User: The target is a bacterial protein with a polymerase nucleotidyl transferase domain. Its site spans helices, strands and loops, mixing hydrophobic and charged residues.

Target sequence: MPILTEEQVLSFIKTHKDDFHERYGVHRIGLFGSFARKEQTEASDVDIAIEMEPEKKNIHNFLAFKRHLEKELGRKVDLGIEGALKLEARKFIEKEIVYV

Starting antibody Fv: VH: EVQLVQSGAEVKKPGASVKVSCKASGYNFTLHWMHWVRQAPGQGLEWIGGIDPYDGETKYRRKFQGRVTMTADTSTSTVYMELSSLRSEDTAVYYCTRDIAMPPGAGFDYWGQGTLVTVSS VL: DVQVTQSPSSLSASVGDRVTITCRSSQSVEDSDGGNYLSWYLHKPGKAPQLLIYGADILDSGVPDRFSGSGSGTDFTLTISSLQPEDFATYYCLQTGEDSDTFGQGTKVEIK

Backbone model:
């Protein structure tokens, strides 16, 4: 089985971005970590950062979206809200994140 | 894949200190809080505290305030928990565990294998 | 401090039984947006604890669908619809808060 690629993840996100917004309030989404650096292995989790519309931003919708992504990608997803990170941690992600 | 690997078992005398390590791999170490949880013989799980590996911010259960210190070393992706002034009731298996979410608070998704600390005279 | 109480402390059941475990928090774990900061864990001797449910009712990846969670605010329930041999364990709920996290005292599920 070929290793899941950055391009495959980005294409998946692009195709479903409007659905993610409608269902979960996701209005910004990006890929970072090993997949963004093209260093992923078969065991790598997919690192994704998002922003959510305030009216849909709660712990339940966040976790439901994480599970939705995991089902669709067939991989564990490390999901984070970019705006909730401390400033310097956010700057670190910004150096490699690929927004869709 | 995410792994949390802890240091080996320790035997200590009352009044000593113990420092347990937890080495993380397979994820972005600085983006997830790390927590410590223990289980004494015949007892349930007890949360001790947590640390943000990015800047060293900590929160500790009041019971442990003043006796516990958590630190993180980003260069080795390792978190440490040091417990001082040990007593026999500190005998327990100590686990490190990762917070699911950024931000923290959703629960603990990955756990270390546990480190037995025995305090006896 | 938040106090978290599980009920019962232990129970005996047979394979195939429906098992219900409750968790009560002394303060609401629900945020202003309706999400609940409560999770459930399974723990067997000699093993690390295992996450089953987070957000009160969301199953973690790979957890069998015989497990379900419900509740909000202060009262929460873990249900095992048809108990299996591998489900004999101690179960814990966890409330996560701003200042501290608190486990319930545990519920031991034993074979009858």

Model: All structures and binding effects here are computed, not observed. Numbering is sequential along each chain.

User: Imagine a variant differing only by heavy His32→Lys and Tyr110→Asp. How does its affinity compare?

Model: Predicted affinity is roughly unchanged, so the starting design stays. In CDR-H1, lysine forms a salt bridge with target Asp78, which histidine only grazes. Heavy position 110 loses marginal contacts, and light Asp60 loses its salt bridge to target Lys76. Gains and losses may cancel.

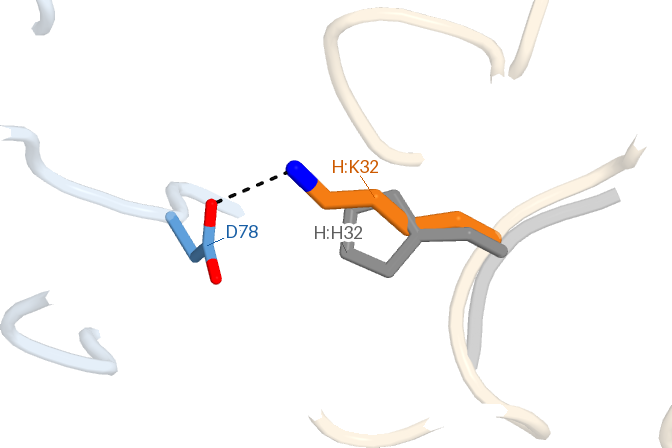
Heavy His32→Lys beside target Asp78, with the old side chain gray, the new orange and target residues blue. Only one of the repeated predictions is pictured each time, with dashes for its possible hydrogen bonds; the description keeps to bonds found in a majority of the models.

User: Is the light Asp60→Trp and Ser61→Tyr variant worth pursuing?

Model: No, predicted binding is worse. Both original CDR-L2 residues meet target Lys76, aspartate through a salt bridge and serine through packing. The variant cannot be placed reliably, so lost charge and excess bulk are only possible causes.

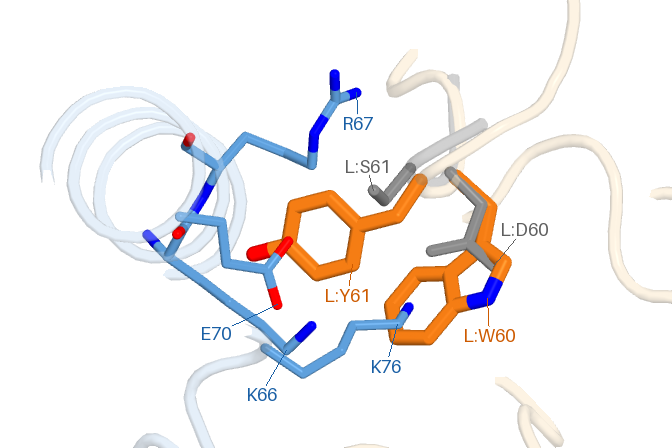
Light Asp60→Trp and Ser61→Tyr, overlaid on the earlier pose near target Arg67, Glu70 and Lys76.

User: Estimate whether heavy Pro103→Leu with light Glu98→Asp improves, impairs or maintains binding.

Model: It greatly improves predicted binding, making this the best design so far. In CDR-H3, proline skims target Ile81 and Ala84, whereas leucine packs against target Phe62. Neighboring heavy Met102 gains contacts with target Phe32 and Asp78. Better hydrophobic fit is plausible, though the light substitution may contribute despite having no stable contact before or after.

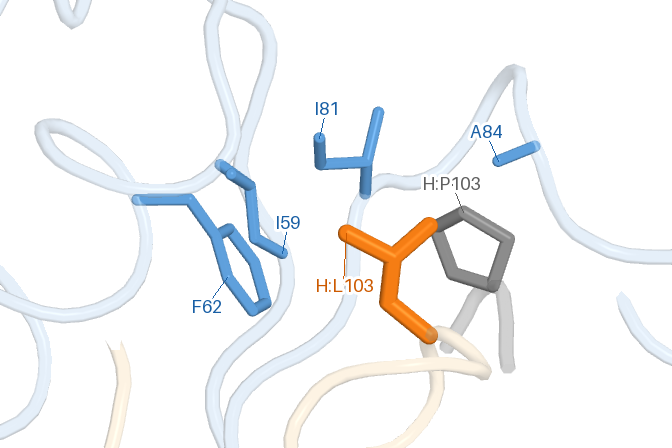
Heavy Pro103→Leu among target Ile59, Phe62, Ile81 and Ala84.

User: Suppose that design gains heavy Asp55→Tyr and light Gly35→Asn. What happens to affinity?

Model: It is predicted to be far lower. Tyrosine cannot keep the CDR-H2 aspartate's salt bridge to target Lys86, while asparagine adds bulk where glycine brushes target Asn58 through His60. Their new contacts are uncertain.

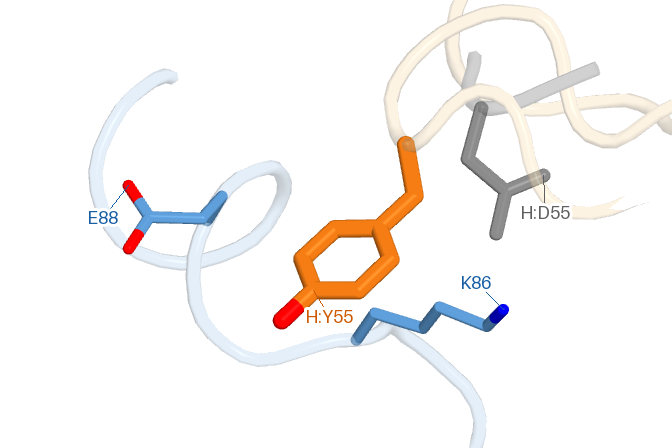
Heavy Asp55→Tyr near target Lys86 and Glu88.

User: Is heavy Glu57→Ala with light Asp60→Glu worth pursuing?

Model: No, modelled binding is much worse, with no dependable pose. Alanine removes another salt bridge to target Lys86. The light substitution keeps its charge, but the extra length could disturb pairing with target Lys76.

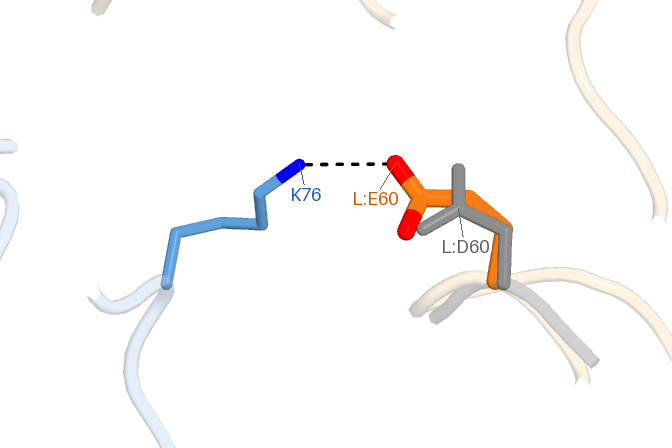
Light Asp60→Glu beside target Lys76.

User: What is your estimate for heavy Leu31→Tyr and Met102→Val?

Model: They are expected to impair binding severely. Leucine rests against target Phe32, while methionine covers that ring and target Asp78 through Gly80, forming a backbone hydrogen bond with Leu79. Short, branched valine may lack the reach, and tyrosine may crowd, but the variant's placement is unclear.

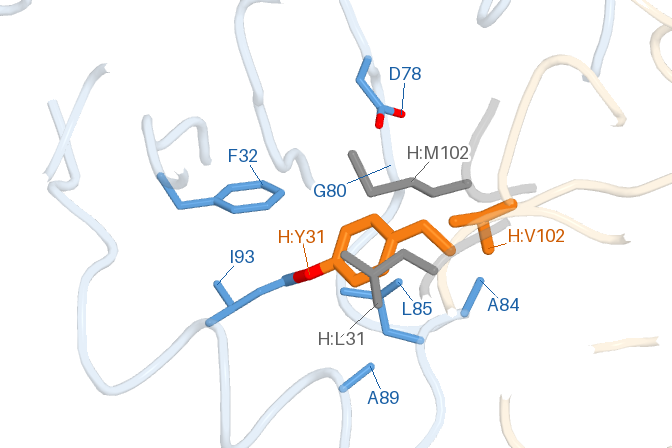
Heavy Leu31→Tyr and Met102→Val near target Phe32, Asp78, Gly80 and Leu85.

User: Picture a version with heavy His32→Phe and Phe108→Tyr. How does affinity compare?

Model: Predicted affinity is higher, and this becomes the best design so far. Phenylalanine keeps histidine's packing against target Asp78 without its hydrogen bond. Heavy position 108 has no lasting contact either way, but nearby heavy Tyr110 gains a hydrogen bond to target Asp45. A loop adjustment may help, though neither substitution is isolated.

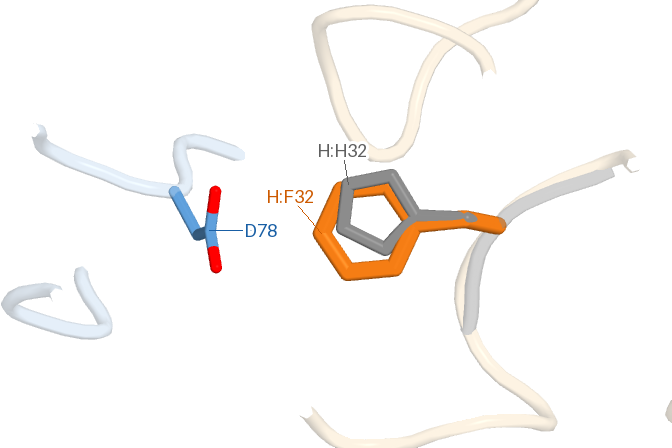
Heavy His32→Phe beside target Asp78.

User: Does the heavy Asp55→Asn and Met102→Ala variant merit pursuit?

Model: No, it is predicted to bind far worse. Asparagine lacks the charge that pairs with target Lys86, and alanine can hardly replace methionine's packing along the target strand. Without a reliable pose, either loss could be responsible.

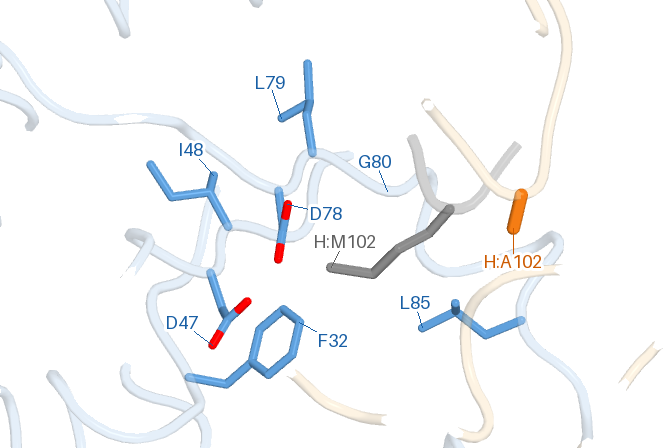
Heavy Met102→Ala near target Phe32, Asp78, Leu79 and Gly80.

User: Do light Asp31→Ala and Ile58→Ser improve, impair or maintain binding?

Model: They sharply impair computed binding. Aspartate hydrogen-bonds to the backbone of target Ile59, and isoleucine nestles against target Leu63, Ala64 and Arg67. Neither smaller replacement holds a contact, suggesting a looser grip on this helix.

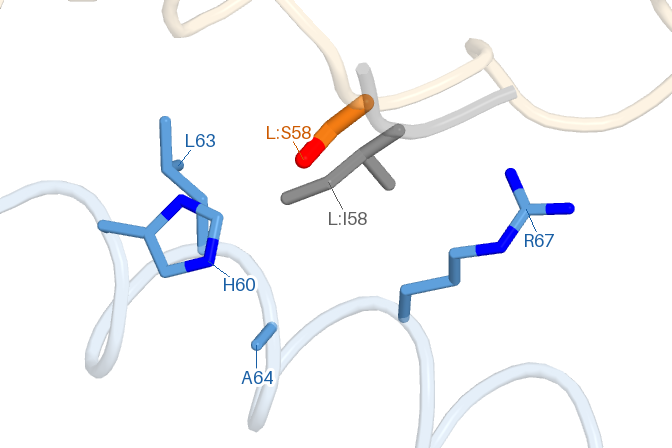
Light Ile58→Ser facing target His60, Leu63, Ala64 and Arg67.

User: Imagine changing only heavy Leu103→Asp and light Gly55→Arg. Where does affinity land?

Model: Far lower, by prediction. Aspartate puts a charge where leucine meets target Phe62, and burying charge is costly. Arginine may crowd target His60 and Leu63, which glycine only skims. The new arrangement is too uncertain to confirm either idea.

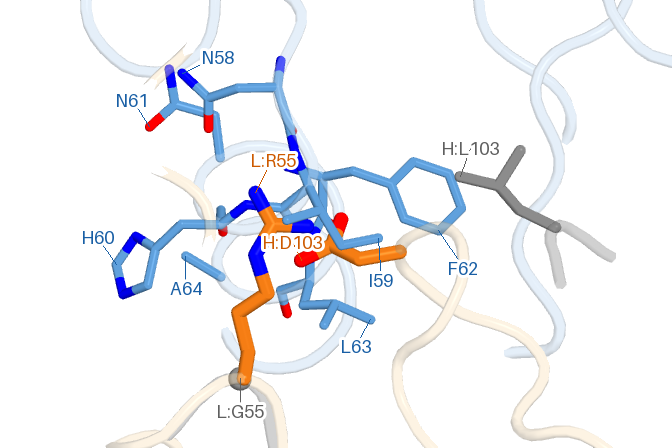
Heavy Leu103→Asp and light Gly55→Arg, overlaid on the earlier pose near target His60, Phe62 and Leu63.

User: Are heavy Tyr27→Thr and Arg98→Ser worth taking further?

Model: No, expected binding is much weaker. Arginine forms a salt bridge with target Asp78, which tyrosine lightly touches. Losing that charge pair is a plausible cause, although the variant has no trustworthy pose.

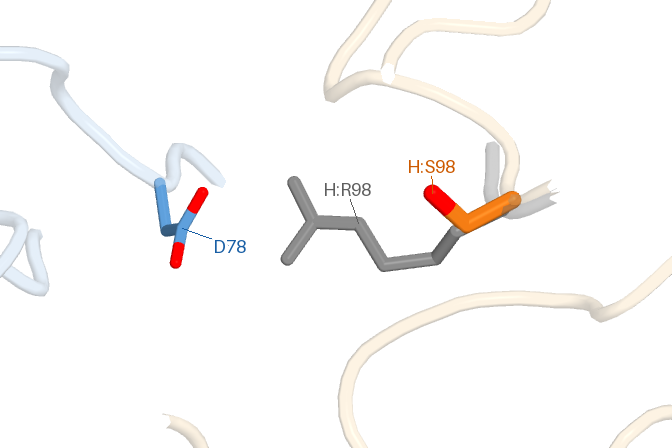
Heavy Arg98→Ser, overlaid on the earlier pose beside target Asp78.

User: Estimate the effect of light Asn36→Val and Asp60→Trp.

Model: They strongly impair predicted binding. Valine, like asparagine, only grazes the target around Ile59. Tryptophan lies against target Lys76 in place of aspartate's salt bridge, perhaps a poor exchange.

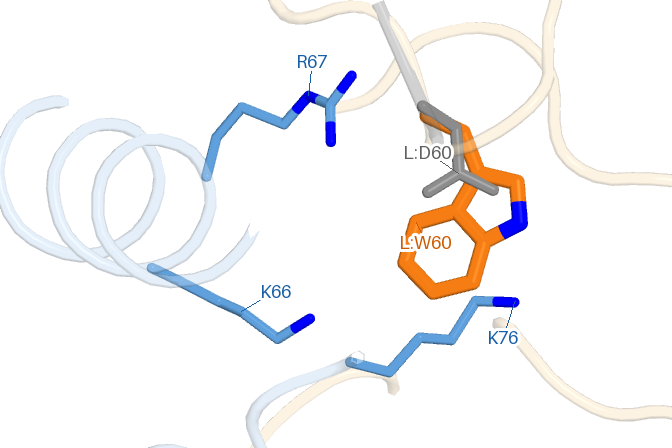
Light Asp60→Trp near target Lys66, Arg67 and Lys76.

User: Consider a version with heavy Tyr54→Arg and Ala106→Phe. How does affinity compare?

Model: Modelled affinity is lower. Arginine keeps tyrosine's contact with target Glu88 but not Lys86. Phenylalanine extends alanine's contact with target Leu63 to Ile59 and Phe62, yet the light chain loses polar links to target Asn58, His60 and Lys76. The added bulk may displace it.

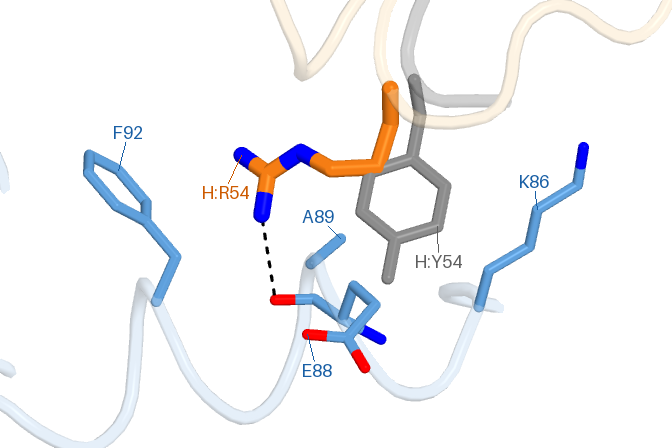
Heavy Tyr54→Arg near target Lys86, Glu88, Ala89 and Phe92.

User: Is heavy Asp55→Trp with light Asp31→Met worth pursuing?

Model: No, computed binding is far worse, and the placement is unresolved. Tryptophan cannot form the salt bridge to target Lys86, and methionine is ill suited to replace the hydrogen bond to target Ile59. Both losses may matter.

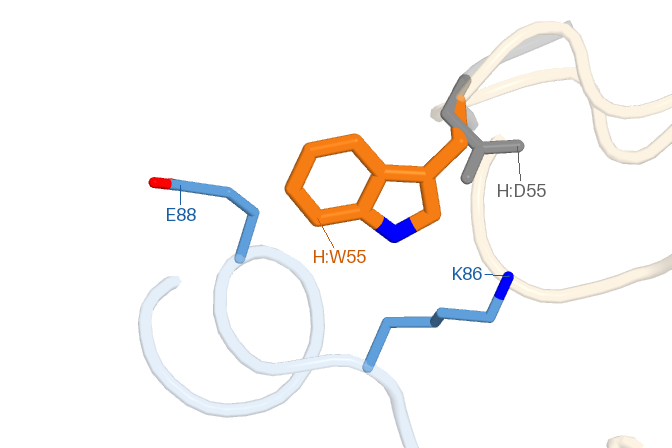
Heavy Asp55→Trp near target Lys86 and Glu88.

User: Do heavy Phe32→Tyr and light Asp98→Glu improve, impair or maintain binding?

Model: They are predicted to impair it greatly. Tyrosine keeps the packing against target Asp78 and adds a hydrogen bond, while heavy Tyr110 loses its bond to target Asp45. Light position 98, restored to glutamate, still lacks stable contact. These contacts do not explain so large a drop.

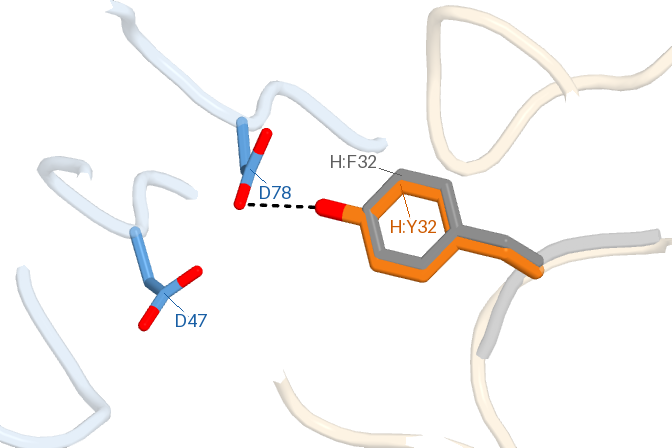
Heavy Phe32→Tyr beside target Asp47 and Asp78.

User: Imagine heavy Tyr110→Arg with light Gly35→Glu. How does affinity compare?

Model: Predicted affinity is much lower. Arginine replaces tyrosine's hydrogen bond to target Asp45 with a salt bridge. Glutamate loses glycine's faint contact with target Ile59 and His60, and light Asp33 loses its hydrogen bond to target Asn58. CDR-L1 may need glycine's flexibility.

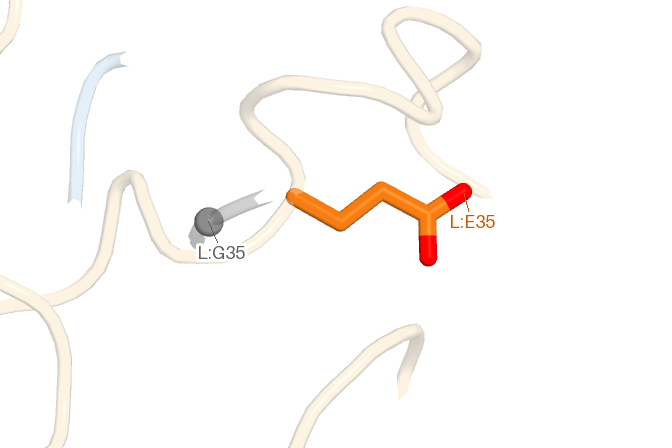
Light Gly35→Glu, with the old binder overlaid on the new pose and no target residue close enough to draw.

User: Which design is best overall?

Model: The one carrying heavy His32→Phe, Pro103→Leu and Phe108→Tyr with light Glu98→Asp. It is predicted to bind far better than the start, with a confidently modelled interface.

Final sequence: VH: EVQLVQSGAEVKKPGASVKVSCKASGYNFTLFWMHWVRQAPGQGLEWIGGIDPYDGETKYRRKFQGRVTMTADTSTSTVYMELSSLRSEDTAVYYCTRDIAMLPGAGYDYWGQGTLVTVSS VL: DVQVTQSPSSLSASVGDRVTITCRSSQSVEDSDGGNYLSWYLHKPGKAPQLLIYGADILDSGVPDRFSGSGSGTDFTLTISSLQPEDFATYYCLQTGDDSDTFGQGTKVEIK

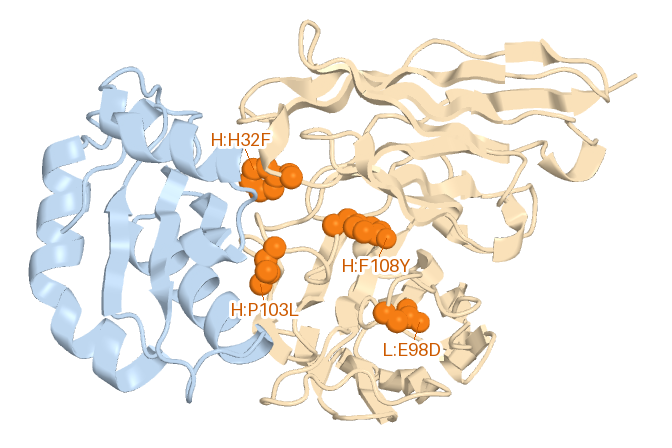
The final complex, with the target pale blue, the binder pale orange and substituted side chains as orange spheres.

User: What does this target want from a binder?

Model: The predictions favor hydrophobic packing surrounded by matched charges, though paired substitutions leave individual roles inferred. Heavy Met102 and Leu103 supply flexible nonpolar side chains for target Phe32 and Phe62, supported by heavy Leu31 and by light Ile58 against the target helix. Heavy Phe32 and Tyr110 provide aromatic side chains beside target Asp78 and Asp45.

They also favor acidic heavy Asp52, Asp55 and Glu57 around target Lys86, basic heavy Arg98 opposite target Asp78, and light Asp31 and Asp60 at target Ile59 and Lys76. Light Asp98 and heavy Tyr108 seem worth keeping despite lacking stable contacts.

The models discourage removing those charges, shortening or charging the hydrophobic side chains, and enlarging light Gly35, light Gly55 or heavy Ala106. An extra contact alone does not ensure better predicted binding.